# Mutating a nanobody against a DUF6884 domain-containing protein

The starting design was a 126-residue nanobody whose CDR3 loop lay along the strands of its target, a DUF6884 domain-containing protein from Bacillaceae. All structures and outcomes here were computed, so experiments might show something different.

Target sequence: MFKKAVNFIEQKYYDEWLVLSAKYGLLRQHDVIEPYDLTLNNMRASECKMWSELVIKQIDDLRLNLKQIDFYAEIKYREYLIPVFEQKGIDCNVPLQGKGIGEQLQFYSINTK

Starting design: QVQLQESGGGLVQAGGSLRLSCAASGNISSITRMGWYRQAPGKERELVASIYISGSTNYADSVKGRFTISRDNAKNTVYLQMNSLKPEDTAVYYCAADIYVPGIRLRLSDNANDYWGQGTQVTVSS

Computed backbone of the complex, before any changes:
């Protein structure tokens, strides 16, 4: 996995947006993926933990000096990730945490397309 | 597309107060975070305060206890109440916003935002 902004010299304004996939772990926004029918919501806790270990390795392989991670993901996708990254000194945020169901559905509608 | 318009800047004596406003328009239903940044001449832009739609806030150490960020969802407007102003608070203040993305956003700095306003000058005289 690599950063696409080859000549992004002003790195202080840089971030990266990645998709969490139950099948592949981390994906870039532009990756072409065939549809699949897999979700962490149907997995046991041990399977979610194993999936999270894959994602942690994939993030570590990016070799980025991360300051923050904002999670727009459901609890099952983030619950084993956040403690690991916080232990590494990375600030983790859940921007939609605590929003009512109607407000979350507004964002999930955008996300499911 | 989101547009951000700052207002409320101006000249104020040290010890005084100002309230900055940032009105958001356009595709505002996607906004998940808004914040205030400032840049003094010859210095780098720095985060002053931010607010997530969850209600969580973050403040720079230099403004804690003096500045308060708040959001009026009905007006799609974020405010920065600045009290006990000091000459070192003199800067151009920028509003910024982030929108929802699927998955995660990895940040190398505080200063990455999807949209920026044009800025409003705050000058604190001694």
């Amino acid at each position: 996995m690599f950063k696409k902004a080859v000549n992004f010299i002003e790195q202080k304004y840089y971030d990266e947006w990645l998709v969490l996939s139950a099948k592949y772990g981390l994906l870039r926004q532009h990756d072409v993926i065939e549809p699949y029918d897999l979700t962490l919501n149907n997995m046991r806790a041990s399977e979610c933990k194993m999936w999270s270990e894959l994602v942690i390795k994939q993030i570590d392989d990016l070799r980025l000096n991360l300051k923050q991670i904002d999670f727009y993901a459901e609890i099952k996708y983030r619950e084993y990730l956040i403690p690991v990254f916080e232990q590494k000194g990375i600030d983790c945020n859940v921007p939609l945490q605590g929003k009512g169901i109607g407000e979350q559905l507004q964002f999930y509608s955008i996300n499911t397309k | 597309q989101v547009q951000l318009q700052e207002s409320g800047g101006g000249l104020v004596q040290a010890g005084g107060s100002l309230r900055l406003s940032c009105a958001a328009s356009g595709n505002i239903s996607s906004i998940t975070r808004m914040g205030w940044y400032r840049q003094a001449p010859g210095k780098e832009r720095e985060l002053v305060a931010s607010i997530y739609i969850s209600g969580s806030t973050n403040y720079a150490d230099s403004v804690k206890g003096r500045f308060t960020i708040s959001r009026d969802n009905a007006k799609n407007t974020v405010y920065l109440q600045m009290n006990s102003l000091k000459p070192e608070d003199t800067a151009v203040y920028y509003c910024a916003a982030d929108i929802y993305v699927p998955g995660i956003r990895l940040r190398l700095s505080d200063n990455a935002n999807d949209y920026w306003g044009q800025g409003t000058q705050v000058t604190v005289s001694s």

Numbering is sequential along each chain, and residues belong to the nanobody unless assigned to the target.

From Gly103 to Arg107, CDR3 formed backbone hydrogen bonds with two target segments, around Trp17 and Asp70. Ile104 and Leu106 met hydrophobic side chains, while Arg105 and Arg107 formed salt bridges with target Asp15. Thr32 of CDR1 joined Tyr100 against target Tyr72 and Phe107, and CDR2 lay beside target Pro95.

## Serine in place of Tyr52 and Pro102, leucine in place of Arg105

The modelled interface deteriorated sharply from the start, leaving no reliable pose. Tyr52 had hydrogen-bonded to target Asp70 and Asn93, probably beyond serine's reach, and leucine lacked the charge that paired Arg105 with target Asp15.

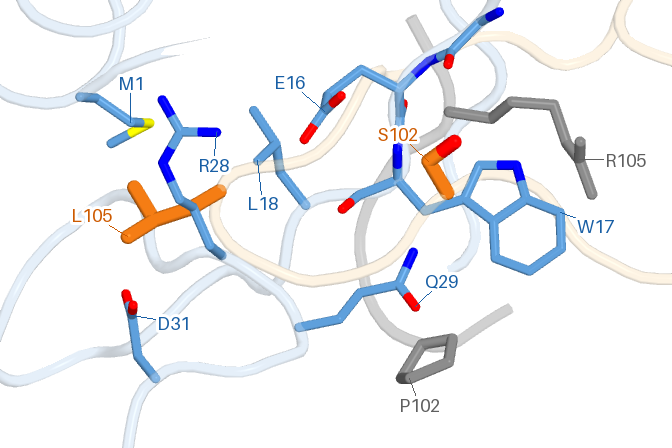
Leu105 and Ser102 (orange, old side chains gray) overlaid on the earlier pose near target Asp15 and Trp17 (blue). Throughout, dashed lines are the polar contacts of just the one model drawn; the text counts only contacts that most of the models share.

## Aspartate in place of Thr32, phenylalanine in place of Tyr52, arginine in place of Leu108

This candidate's interface deteriorated greatly, and its placement was uncertain. Phenylalanine removed the hydroxyl of Tyr52, while aspartate put a charge where Thr32 had met target Tyr72 and Phe107. Either could have contributed; the effect of Arg108 could not be separated.

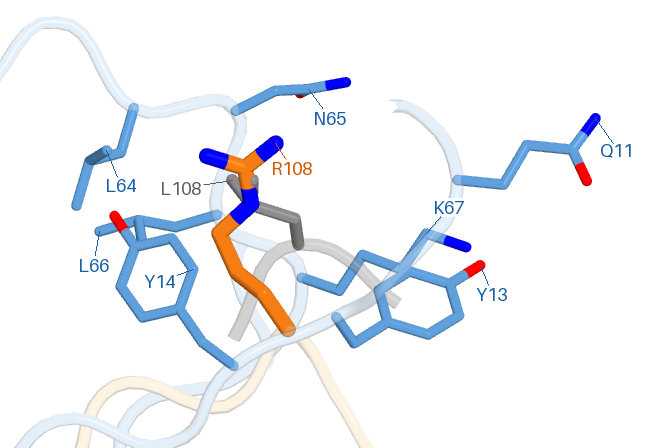
Arginine in place of Leu108, near target Tyr14 and Leu66.

## Aspartate in place of Ser29, isoleucine in place of Ser30, asparagine in place of Arg105

A large deterioration followed, with no dependable pose. The serines had only grazed target Phe107, so losing the salt bridge from Arg105 to target Asp15 was a plausible cause.

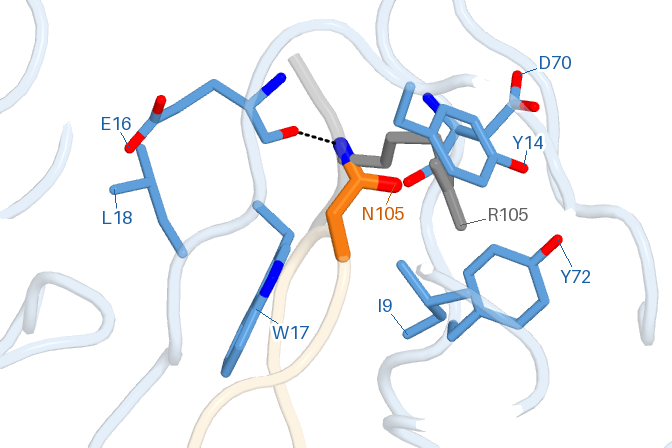
Asparagine in place of Arg105, near target Trp17 and Asp70.

## Tyrosine in place of Ser54, leucine in place of Gly103, tryptophan in place of Asn111

The modelled interface deteriorated severely, and the new contacts were unclear. Ser54 and Gly103 had bonded backbone to backbone with target Pro95 and Tyr72, respectively. Larger side chains may have obstructed such close approaches.

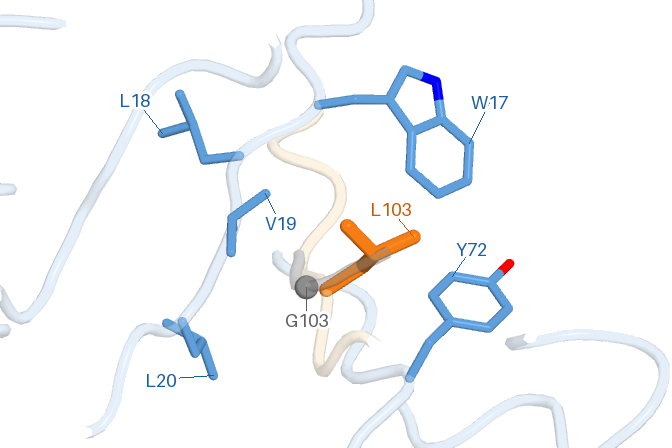
Leucine in place of Gly103, near target Val19 and Tyr72.

## Leucine in place of Ser29 and Asn111, lysine in place of Asn58

Together these mutations improved the modelled interface and were carried forward in the best design so far. Asn58 had made no steady contact, but the longer, positive lysine formed a salt bridge with target Asp91 and a hydrogen bond with target Asn93. Leu29 found a hydrophobic partner in target Ile110, and position 111 shifted from target Tyr13 to Lys12. The gains apparently outweighed the loss of Arg107's salt bridge to target Asp70.

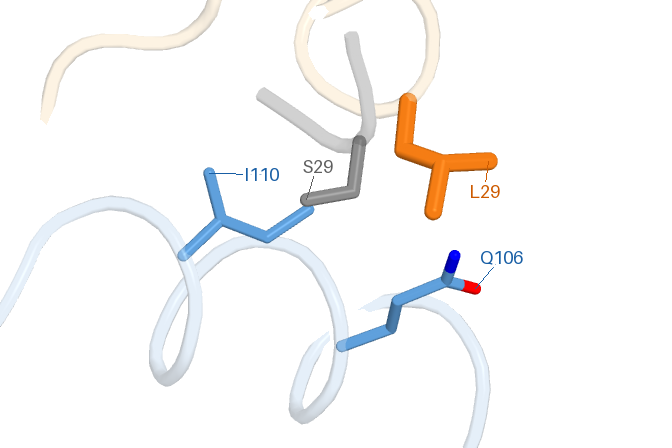
Leucine in place of Ser29, near target Gln106 and Ile110.

## Isoleucine in place of Val101, tryptophan in place of Leu106, tyrosine in place of Leu108

Against the new best design, the modelled interface deteriorated. Ile101 kept valine's partners, and Trp106 reached further, to target Ile59 and Leu62 among others. However, Tyr108 lost target Tyr14, and Arg107's salt bridge switched from target Asp15 to Asp70, suggesting that the added bulk shifted the loop.

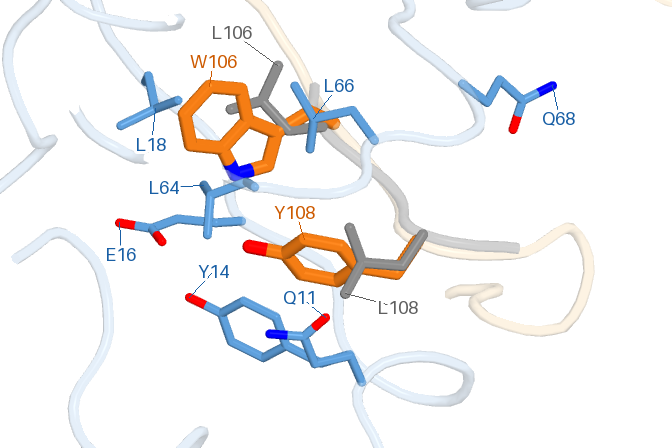
The mutations to Trp106 and Tyr108, near target Leu18, Leu64 and Leu66.

## Tyrosine in place of Lys58, phenylalanine in place of Tyr100, proline in place of Arg105

The interface deteriorated steeply, and no trustworthy pose emerged. The charges that had paired positions 58 and 105 with target Asp91 and Asp15 were gone. Proline, lacking an amide hydrogen, may also have disrupted backbone pairing with target Asp70.

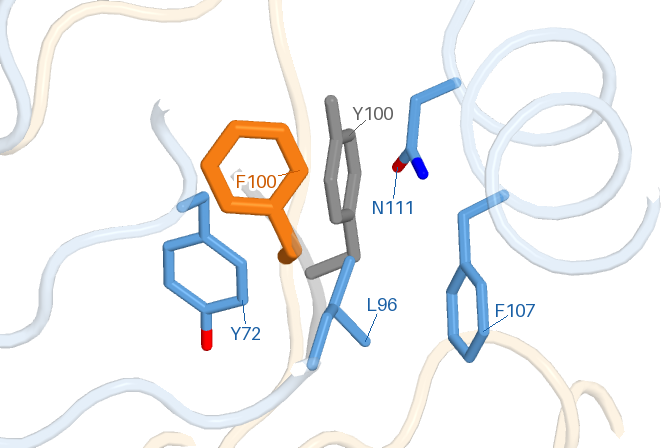
Phenylalanine in place of Tyr100, overlaid on the earlier pose near target Tyr72 and Phe107.

## Glutamate in place of Leu29, aspartate in place of Gly103, proline in place of Ile104

Here the deterioration was large and the pose unresolved. Ile104 had bonded to the backbone of target Leu18 and nestled against target Leu20, Leu26 and Phe71. Proline probably suited neither role, and the new acids occupied positions previously near nonpolar surface.

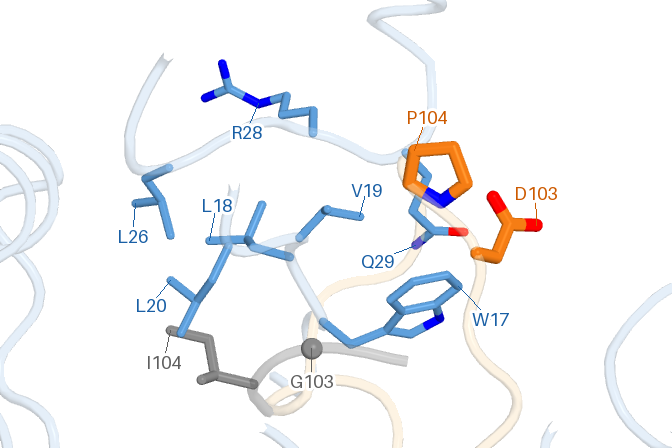
The mutations to Pro104 and Asp103, overlaid on the earlier pose near target Leu18 and Leu20.

## Glycine in place of Arg105, lysine in place of Leu106, isoleucine in place of Leu108

The modelled interface deteriorated greatly, without a credible placement. Glycine removed a salt-bridging side chain, while lysine brought charge where Leu106 had sat among target Leu18, Leu66 and Ile69, a probably costly place to bury it.

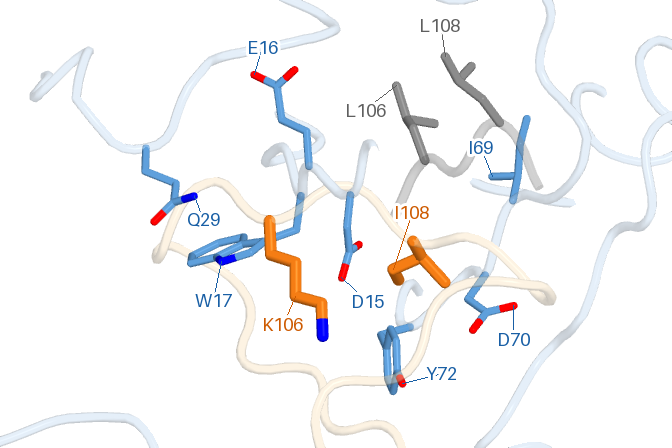
The mutations to Ile108 and Lys106, overlaid on the earlier pose near target Glu16 and Ile69.

## Threonine in place of Ser30, isoleucine in place of Thr32, leucine in place of Ile104

Though chemically modest, these mutations brought a large deterioration and an uncertain pose. Isoleucine lacked the hydroxyl of Thr32, which had hydrogen-bonded to target Tyr72, and leucine's different branching may have fitted poorly at position 104.

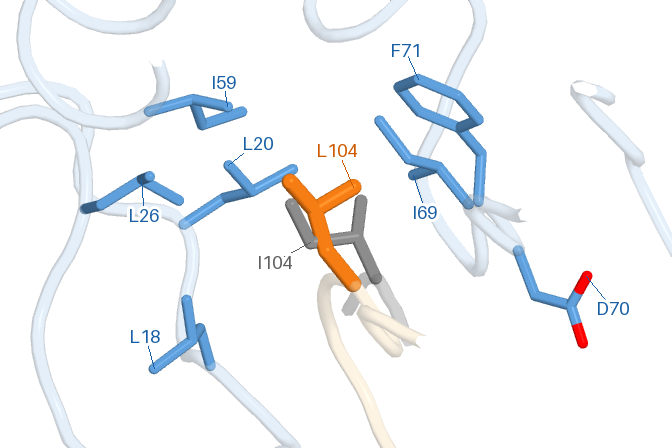
Leucine in place of Ile104, near target Leu20, Leu26 and Phe71.

## Proline in place of Asp98, tyrosine in place of Arg105, isoleucine in place of Leu108

This candidate's interface deteriorated badly and could not be modelled with confidence. Removing Asp98 might have eased repulsion from target Asp70, but proline could have distorted CDR3, and tyrosine could not replace Arg105's charge.

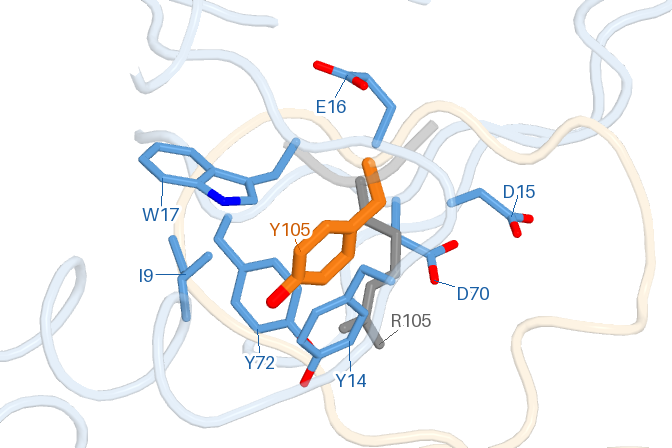
Tyrosine in place of Arg105, near target Asp15 and Trp17.

## Isoleucine in place of Leu29, serine in place of Val101, phenylalanine in place of Leu106

The modelled interface deteriorated. Ile29 and Ser101 retained the earlier partners, and Phe106 added target Tyr14, Ile59 and Leu62. As with tryptophan at 106, Arg107 traded target Asp15 for Asp70, hinting that an aromatic ring there disturbed its neighbour.

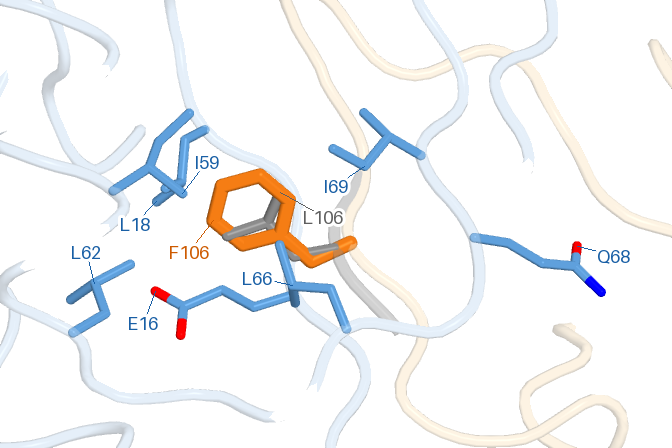
Phenylalanine in place of Leu106, near target Ile59 and Leu62.

## Lysine in place of Thr32, proline in place of Gly103, tyrosine in place of Leu108

A severe deterioration left the nanobody's position in doubt. Thr32 and Gly103 had both hydrogen-bonded to target Tyr72, an arrangement that a long, charged lysine or a rigid proline could have upset.

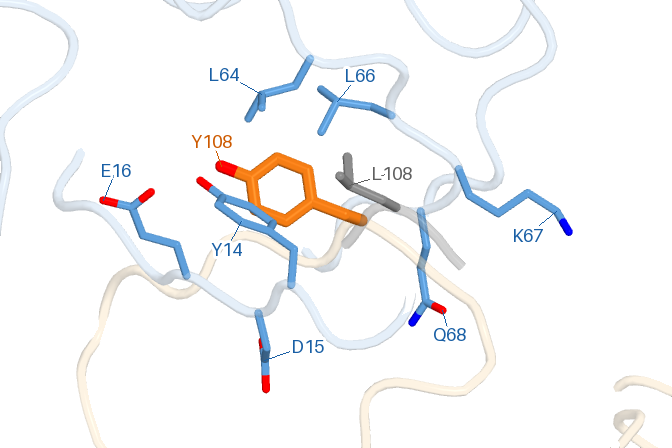
Tyrosine in place of Leu108, overlaid on the earlier pose near target Tyr14 and Leu66.

## Proline in place of Ile53, lysine in place of Tyr100, tyrosine in place of Leu111

The interface deteriorated sharply, yielding no convincing pose. Tyr100 had rested against target Tyr72, Leu96 and Phe107, surroundings likely to favor a ring over a charge. Proline may also have disturbed the backbone hydrogen bond from position 53 to target Lys99.

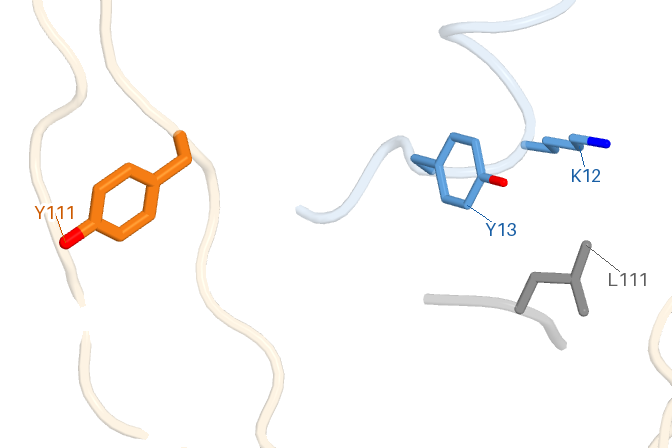
Tyrosine in place of Leu111, overlaid on the earlier pose near target Lys12 and Tyr13.

## Threonine in place of Ile28, arginine in place of Leu108, alanine in place of Asn113

The modelled interface improved, making this candidate the best design so far. Arg108 gave up leucine's contacts with target Leu64 and Leu66 but stayed against target Tyr14 and gained a backbone hydrogen bond to it, without forming a salt bridge. Elsewhere, Ile53 gained target Leu96 and Leu111 lost target Lys12. Positions 28 and 113 had no steady contacts before or after, though they may have helped indirectly.

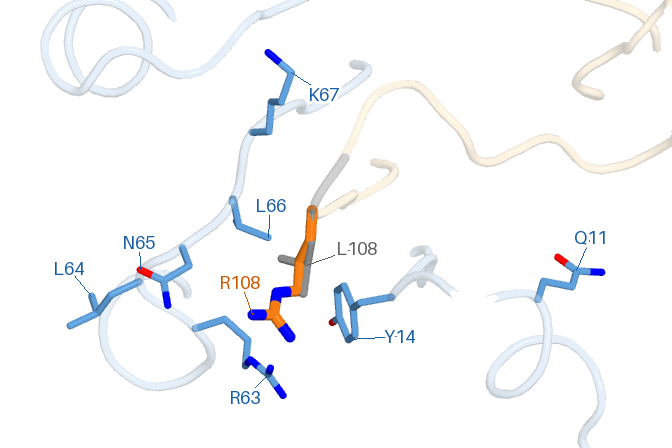
Arginine in place of Leu108, near target Tyr14 and Leu64.

## Phenylalanine in place of Tyr100, leucine in place of Pro102, histidine in place of Arg105

Relative to that design, the modelled interface deteriorated greatly. His105 kept the backbone bond to target Asp70 but lost the salt bridge to target Asp15. Phe100 lost target Asn111, position 102 moved from target Trp17 to Tyr108, and Arg108's backbone bond to target Tyr14 disappeared. No single mutation could be blamed.

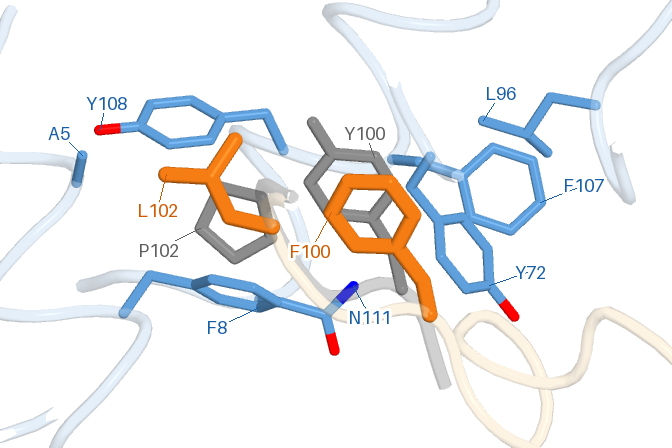
The mutations to Phe100 and Leu102, near target Phe107 and Tyr108.

## Asparagine in place of Tyr52, Ile104 and Asp110

The result was a large deterioration of the modelled interface. Asn52 lost the hydrogen bond to target Asn93. Asn104 gained bonds to the backbone of target Tyr72 and Ala73 but lost target Leu26, perhaps a poor exchange in so hydrophobic a site. Position 110 remained peripheral.

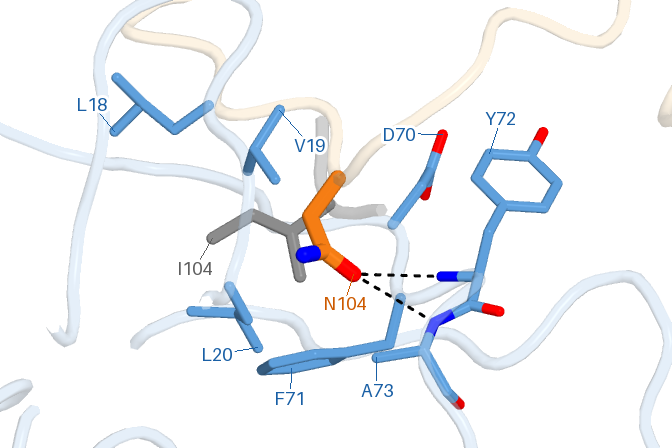
Asparagine in place of Ile104, near target Leu20, Phe71 and Ala73.

## The final design and what the predictions favor

The best design overall carried Thr28, Leu29, Lys58, Arg108, Leu111 and Ala113. Its modelled interface was greatly improved over the start and was predicted with moderate confidence.

Final design: QVQLQESGGGLVQAGGSLRLSCAASGNTLSITRMGWYRQAPGKERELVASIYISGSTKYADSVKGRFTISRDNAKNTVYLQMNSLKPEDTAVYYCAADIYVPGIRLRRSDLAADYWGQGTQVTVSS

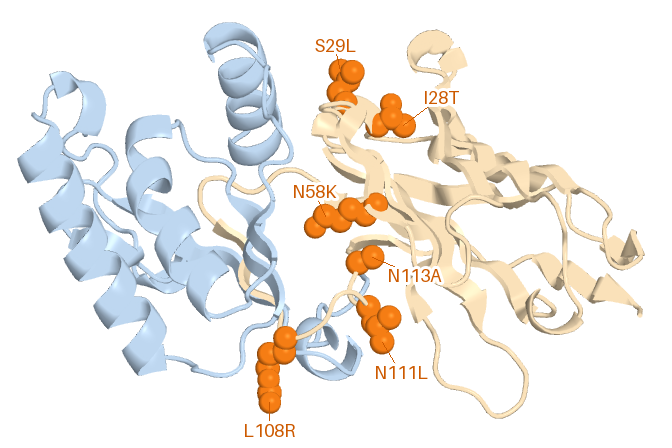
The final complex, with the target pale blue, the nanobody pale orange and mutated side chains as orange spheres.

Because mutations came in groups, preferences at single positions remain inferences. The predictions favor a CDR3 that pairs with the target's backbone, with glycine at 103, aliphatic Ile104 and Leu106 against hydrophobic surface, and arginines at 105 and 107 facing target Asp15. Around this core, they favor Thr32 and Tyr100 against target Tyr72 and Phe107, Tyr52 and Lys58 hydrogen-bonding to target Asn93, leucine at 29 beside target Ile110, and backbone pairing between position 108 and target Tyr14.

They disfavor proline at 103 to 105, replacement of Arg105, aromatic bulk at 106, and polar or charged side chains at 104 and 106. Wider packing did not by itself improve predicted binding; the gains came from candidates that changed the edges and left the core residues intact.